Side-chain changes in a minibinder directed at an actinomycete Nudix hydrolase domain

A tryptophan on one of the target's strands is the most distinctive residue of the site, which also includes leucines, a valine, histidines and glutamates. The target is a Nudix hydrolase domain-containing protein from Actinomycetes, and the binder is a helical protein of 70 residues. All structures here are modeled, so every effect on binding is a prediction rather than a measurement.

Target sequence: MPDATERNLVRKVVGYVLRDDRLLVFTHDDVPLEEAGIQVPAGSIERGEEPRDAAAREVLEETGVETRVVKELGIEHYDISPSRPEIHERHFFQLEPADADLPERWAAGEFSPSGSGAGARWTCWWLPIEHGHVLSAGFGARLGQLDLGRG

Starting binder sequence: MSEELKEKFRERAREEAEEFIERYGLDPEKMERQVESFLELLEFLDLNESEGNYLIRKPFENFRPEEYLR

Modelled complex:
Amino acid sequence: MPDATERNLVRKVVGYVLRDDRLLVFTHDDVPLEEAGIQVPAGSIERGEEPRDAAAREVLEETGVETRVVKELGIEHYDISPSRPEIHERHFFQLEPADADLPERWAAGEFSPSGSGAGARWTCWWLPIEHGHVLSAGFGARLGQLDLGRG
Amino acid sequence: MSEELKEKFRERAREEAEEFIERYGLDPEKMERQVESFLELLEFLDLNESEGNYLIRKPFENFRPEEYLR
């Protein structure tokens, strides 16, 4: 039975893709760094989709990298009021690339499906994890939960 | 990035690191290596002075000391 508050909760995923103690990030090509920041793959969980599947899907869609989830890092709630009456339920995951042979940087983006205008474009690259706290908008909230495998 | 700007960023990053070392009892040698690694990041991003100063401050704004104590 849906209750009256279902429309106020928005379920999101945040993906920490690690390779050799480096975090997959991207920076927008056409937006000042002070505005967009350094970002990690993130997005909405689709209806009927498991959060871990959403994480891998968003990484693939946003960066072109196929991954697998290796650890659930927990949930953080983020209130986006006053702009919208929404609470974002952010599910954080640690992922690893399925294929270790990846470039040091590459172009990616969000392309308009209609072709009517330019989508967002960004450049993906690998951020040394010791600098992970440069992430904006609370997306670094679960960095302390990462399993780095070496220590 | 010019050598002059790189030195400005180095001075700024070292100032922030010294404050953190003192406040949280961090390992100075480890922090020096992190400062140099961070400068490489700033060079990679080819930031102007405003962008670099913005990014230098982010780790200190986001710092969670329980993750970095000895």

In the starting model, the binder's second helix lies along target R105, W125, L127, E130, H131 and V134. Its third helix meets target L33, E34, I38 and H133 to L135. Each variant is built on the best design so far, called the incumbent, and compared with it. All mutations are in the binder.

The I21->V, E51->G and P59->A substitutions together enhance predicted affinity for the target. Position 21, in the first helix, makes no lasting target contact as either residue. In the third helix, E51 rests against target L33 and P59 against target V134, whereas their replacements only graze the surface, and binder K58 gains contact with target S136. Removing a helical proline or an acid near target E34 could help, but the effects cannot be separated. This variant becomes the incumbent.

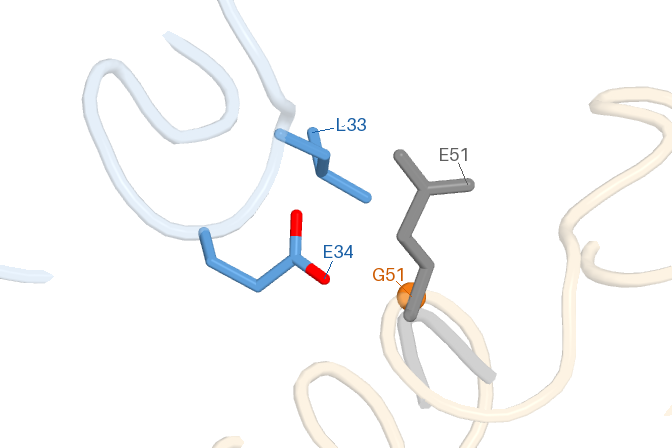
E51->G beside target L33 and E34, with the old side chain in gray, the new one in orange and target residues in blue. Only one of the repeated predictions is pictured each time, with dashes for its possible hydrogen bonds; the description keeps to bonds found in a majority of the models.

If the binder is given L47->F, it will likely bind the target far worse. L47 sits in the loop between the second and third helices and leans on target L33. With phenylalanine, the complex cannot be modeled reliably, so its contacts are unknown. The ring may be too bulky for this turn. Leucine is kept.

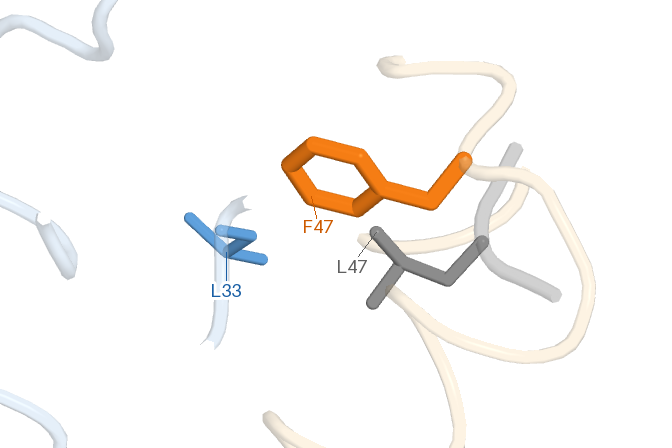
L47->F near target L33.

The L41->D variant should bind the target less tightly than the incumbent. L41, in the second helix, fills the space beside target W125, L127 and H131. Aspartate touches target P128 and forms a hydrogen bond with H131, but leaves W125 and L127. Binder L42 picks up target W125, while binder S37 loses its hydrogen bonds and binder L47 loses target L33. One new hydrogen bond probably cannot repay placing a charge against a nonpolar patch, and the mutation is dropped.

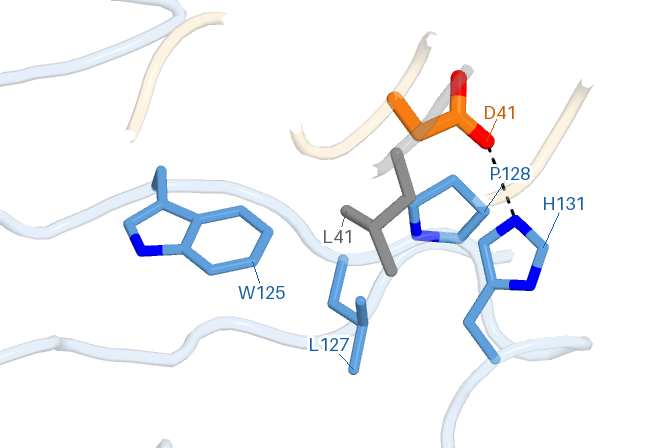
L41->D among target W125, L127, P128 and H131.

For the F38->H variant, the computed result is a loss of binding relative to the incumbent. F38, in the second helix, lays its ring against target H131 and V134, and its backbone forms a hydrogen bond with H131. Histidine only brushes these residues. Binder S37 also loses its bond to target E130, and binder F44 separates from target R105. The smaller, more polar ring appears to seat the helix less well, and phenylalanine stays.

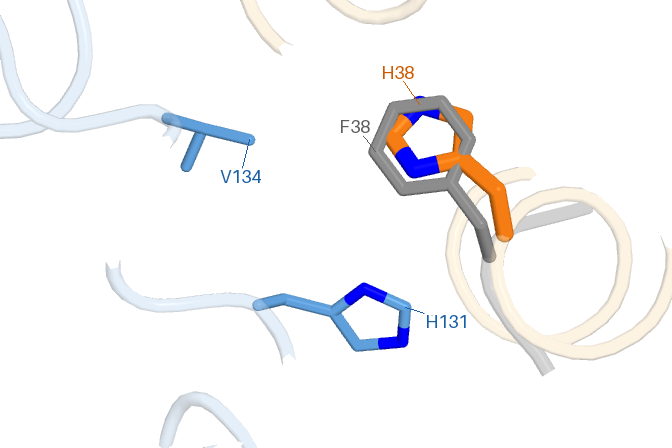
F38->H beside target H131 and V134.

The L47->V substitution enhances predicted affinity for the target. Valine makes lighter contact with target L33 than leucine does, so the contacts do not explain the gain. Given the phenylalanine result, this loop may simply accommodate a compact side chain more easily. V47 joins the incumbent.

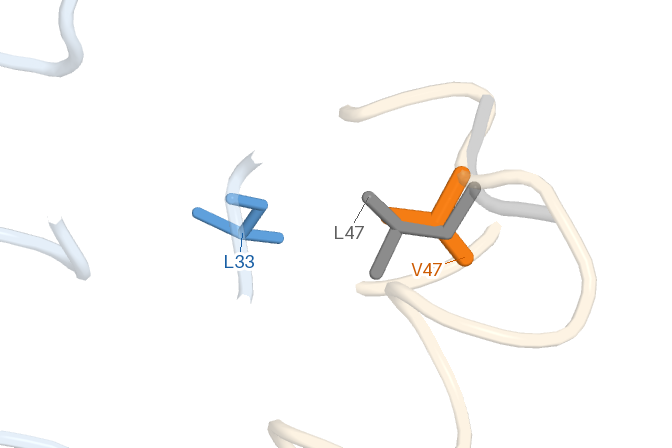
L47->V near target L33.

If the binder is given S50->K, it will likely bind the target better. S50, in the third helix, forms a hydrogen bond with target E34, and lysine instead lies against that glutamate. No salt bridge appears in this model, but a positive charge near the carboxylate is a plausible advantage. K50 is carried forward.

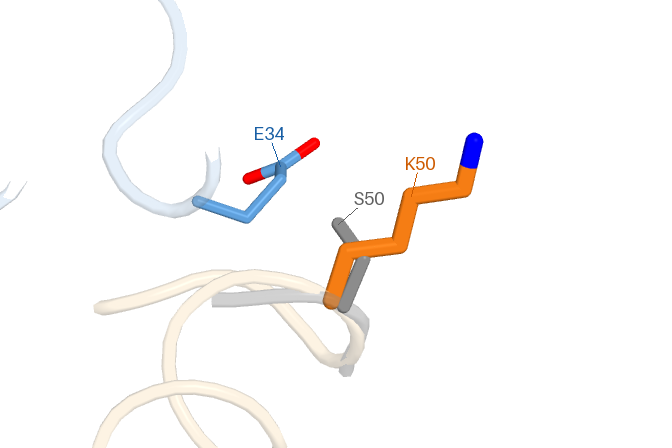
S50->K beside target E34.

The variant combining L45->T, Y54->F and R64->N should bind the target less tightly than the incumbent. Threonine at 45, in the second helix, still touches target W125. Phenylalanine at 54, in the third, keeps the tyrosine's contacts with target L33, E34 and G37. In the loop after that helix, asparagine gives up the faint contact of R64 with target H133 and A141. Less nonpolar surface against the tryptophan, or the missing tyrosine hydroxyl, might matter, but the contacts identify no cause. None of these mutations is kept.

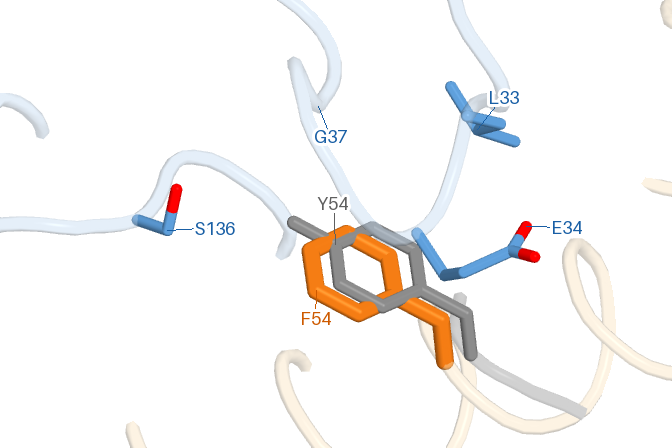
Y54->F with target L33, E34, G37 and S136.

For the K58->T variant, the computed result is approximate parity with the incumbent in binding. Both side chains lie against target V134 and S136 from the third helix, which suggests that neither the length nor the charge of lysine is needed here. The incumbent retains K58.

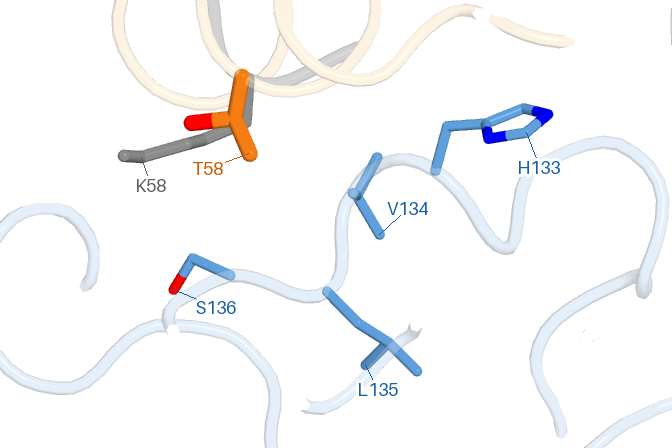
K58->T alongside target H133, V134, L135 and S136.

The L41->A and R64->K substitutions together sharply reduce predicted affinity for the target. Alanine is too short to keep the leucine's contacts with target W125, L127 and H131, and lysine at 64 makes no lasting contact. A new backbone hydrogen bond from binder F44 to target R105 does not compensate. The vacated space at 41 is the likelier cause, although the mutations are not examined separately. Both are discarded.

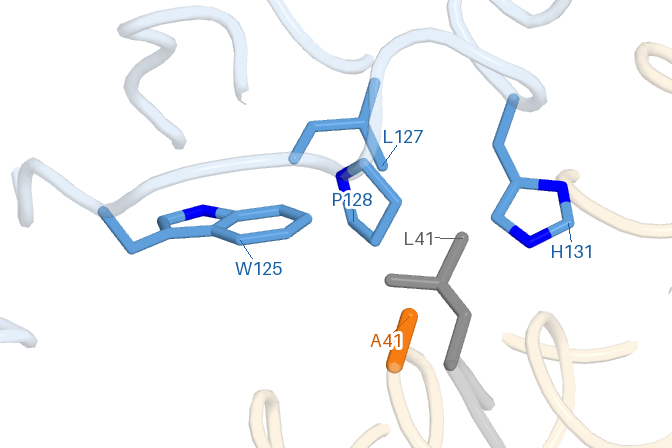
L41->A with target W125, L127, P128 and H131.

If the binder is given L55->Y and A59->K, it will likely bind the target far worse. In the incumbent's third helix, L55 nestles among target L33, I38 and V134, and A59 grazes target H133 and V134. The variant yields no trustworthy placement on the target. Both replacements are larger and more polar, and either could crowd this largely nonpolar surface. The incumbent is unchanged.

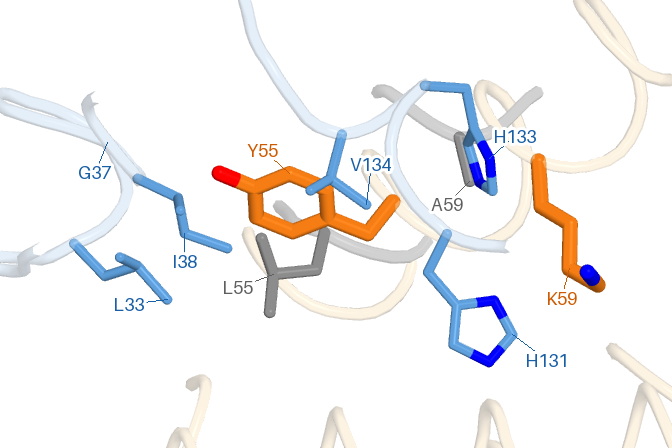
L55->Y and A59->K near target L33, I38, H133 and V134.

The L55->V variant should bind the target less tightly than the incumbent. Valine still meets target L33 and V134 but no longer reaches I38, and binder K58 loses contact with target S136. The extra length of leucine seems necessary to fill this hydrophobic recess, so L55 stays.

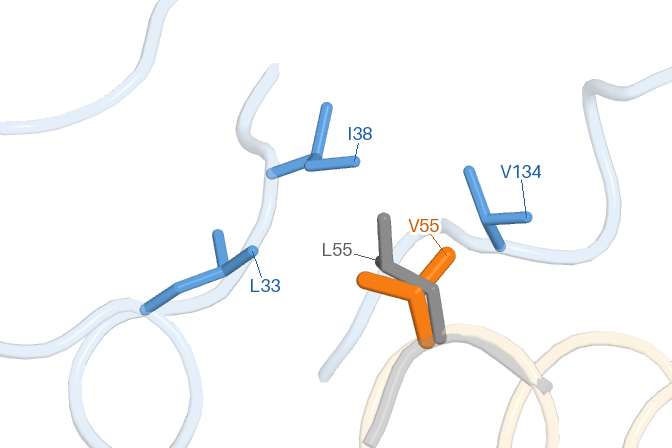
L55->V among target L33, I38 and V134.

For the variant carrying F38->T and R64->Q, the computed result is a large loss of binding relative to the incumbent. Threonine only skims target H131 and leaves V134, while glutamine at 64 has no lasting partner. Binder S37 loses its bond to target E130, and binder K58 loses target S136. Removal of the phenyl ring is the probable cause, in keeping with the histidine result, but position 64 may contribute. Neither mutation is retained.

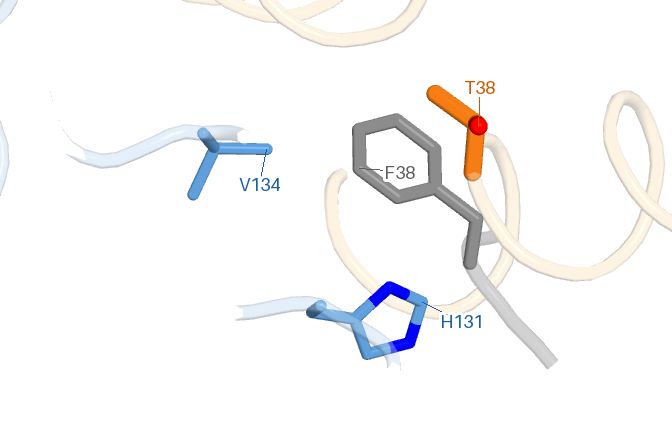
F38->T beside target H131 and V134.

The F44->N, K50->T and N62->S substitutions together reduce predicted affinity for the target. Asparagine at 44, in the second helix, abandons the phenylalanine's contact with target W125. Threonine at 50 still touches target E34 but carries no charge. Serine at 62, in the third helix, stays against target H133 yet lacks the asparagine's hydrogen bonds to the backbone of target H133 and L135. Binder Q34 gains a bond to the backbone of target E130, while binder F38 loses target V134 and binder K58 loses target S136. Any of the mutations could be responsible, and all are dropped.

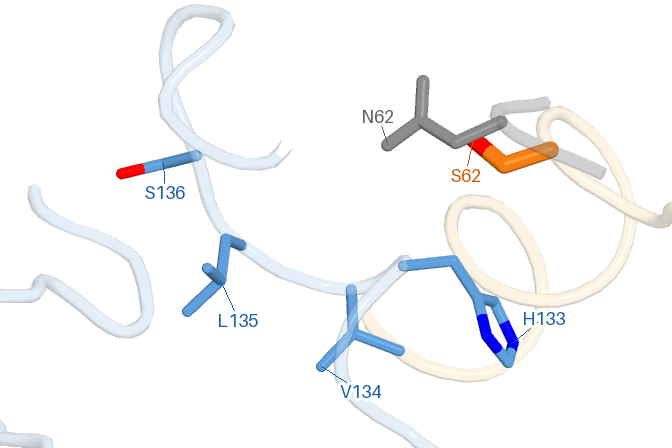
N62->S alongside target H133, V134, L135 and S136.

If the binder is given L45->F, it will likely bind the target far worse. Phenylalanine keeps the leucine's contact with target W125 and adds target T27, so lost contacts cannot account for the result. The rigid ring may fit poorly beside the tryptophan despite touching more of the target. L45 is kept.

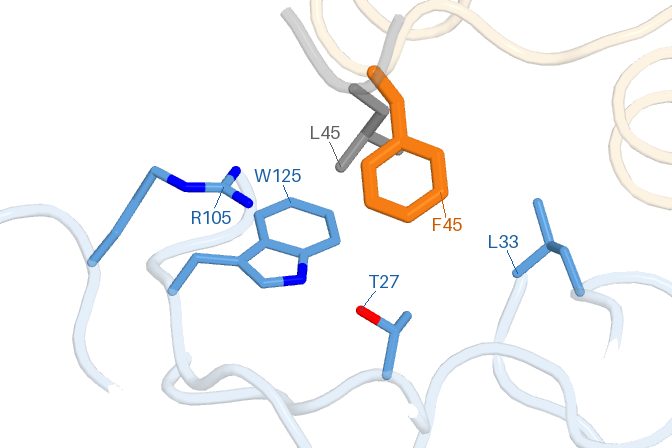
L45->F with target T27, L33, R105 and W125.

The variant combining F38->Y, K50->D and K58->R should bind the target much less tightly than the incumbent. Tyrosine keeps target H131 and forms a hydrogen bond with H133, but gives up V134. Aspartate at 50 brings a negative charge close to target E34. Arginine at 58 keeps the lysine's contacts and adds a bond to the backbone of target L135, which binder N62 loses. Binder S37 also loses its bond to target E130. Charge repulsion and the shifted ring are both plausible causes, and none of the mutations is carried forward.

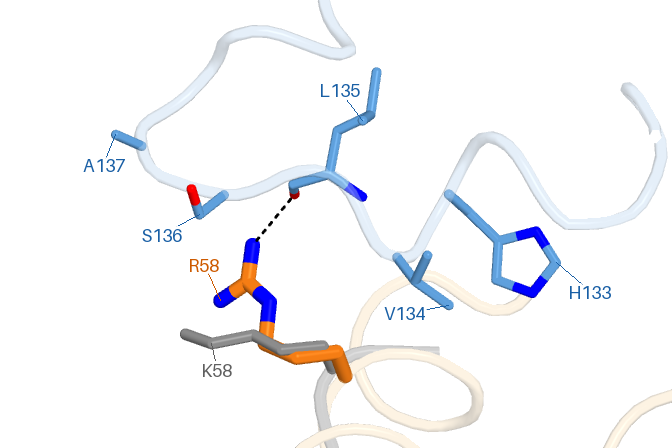
K58->R alongside target V134, L135 and S136.

For the variant carrying L41->V and K58->T, the computed result is a gain in binding over the incumbent. Valine keeps target W125 and L127 and trades H131 for P128, while threonine keeps target V134 and S136. Binder F44 gains a backbone hydrogen bond to target R105, and binder K50 now forms a salt bridge with target E34. Because K58->T alone is about neutral on the same incumbent, the gain points to valine, alone or in concert with threonine. It may let the helix settle closer while still covering the nonpolar patch that alanine and aspartate leave. Both mutations enter the incumbent.

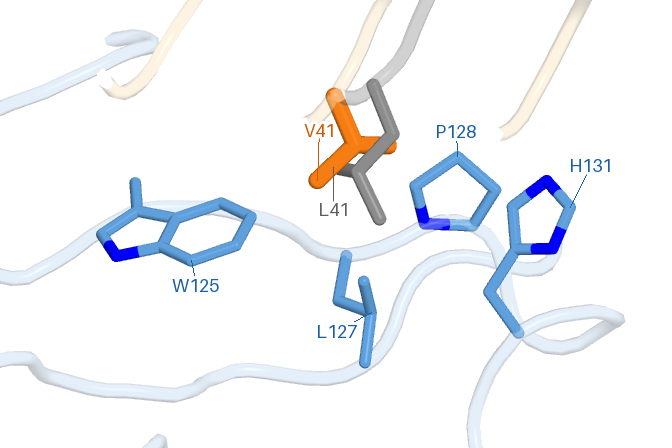
L41->V among target W125, L127, P128 and H131.

The R14->E substitution is roughly neutral with respect to predicted affinity for the target. Neither residue makes lasting target contact from the first helix, which probably explains why reversing the charge matters so little. R14 is kept.

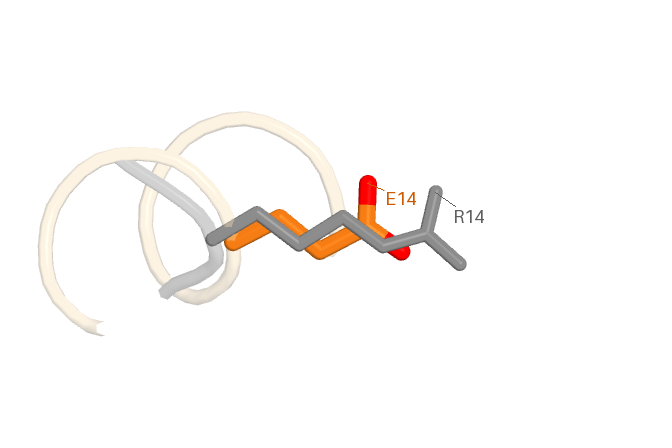
R14->E, with no target residue close enough to be drawn.

The best design overall carries I21->V, L41->V, L47->V, S50->K, E51->G, K58->T and P59->A. It is predicted to bind far better than the starting design, and its interface is modeled with confidence.

Final binder sequence: MSEELKEKFRERAREEAEEFVERYGLDPEKMERQVESFLEVLEFLDVNEKGGNYLIRTAFENFRPEEYLR

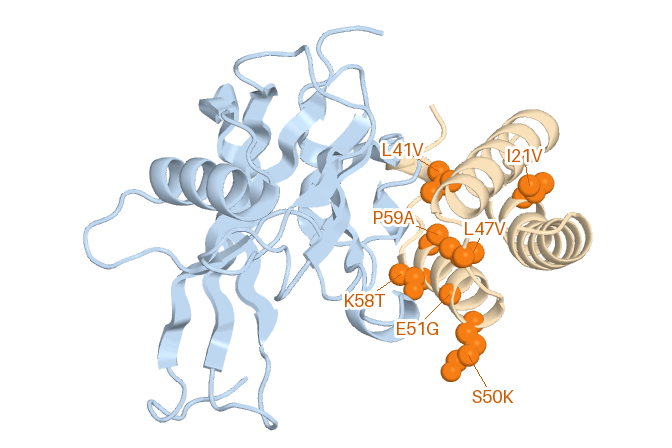
The final complex, with the target in pale blue, the binder in pale orange and side chains that differ from the start as orange spheres.

The predictions favor nonpolar side chains of closely matched size on this target. Around target W125 and L127, they favor valine at binder position 41 and leucine at 45, with F44 also covering the tryptophan. Target H131 and V134 are best met by phenylalanine at 38, the recess formed by target L33, I38 and V134 by leucine at 55, and target L33 by a compact valine at 47. Among polar contacts, lysine at 50 is favored opposite target E34. The final model also has hydrogen bonds from binder S37 to target H131, binder Y54 to target S136 and binder N62 to the backbone of target H133 and L135, though none of these residues is changed on its own. Position 58 accepts lysine or threonine, and G51 and A59 are supported only as part of a combination.

The predictions disfavor phenylalanine at binder positions 45 and 47, aspartate at 41, histidine at 38 and a shorter side chain at 55. Combined mutations also suggest avoiding alanine at 41, threonine or tyrosine at 38, an acid at 50 and large polar residues at 55 and 59. Added hydrogen bonds do not rescue the modeled variants that give up nonpolar contact at 38 or 41.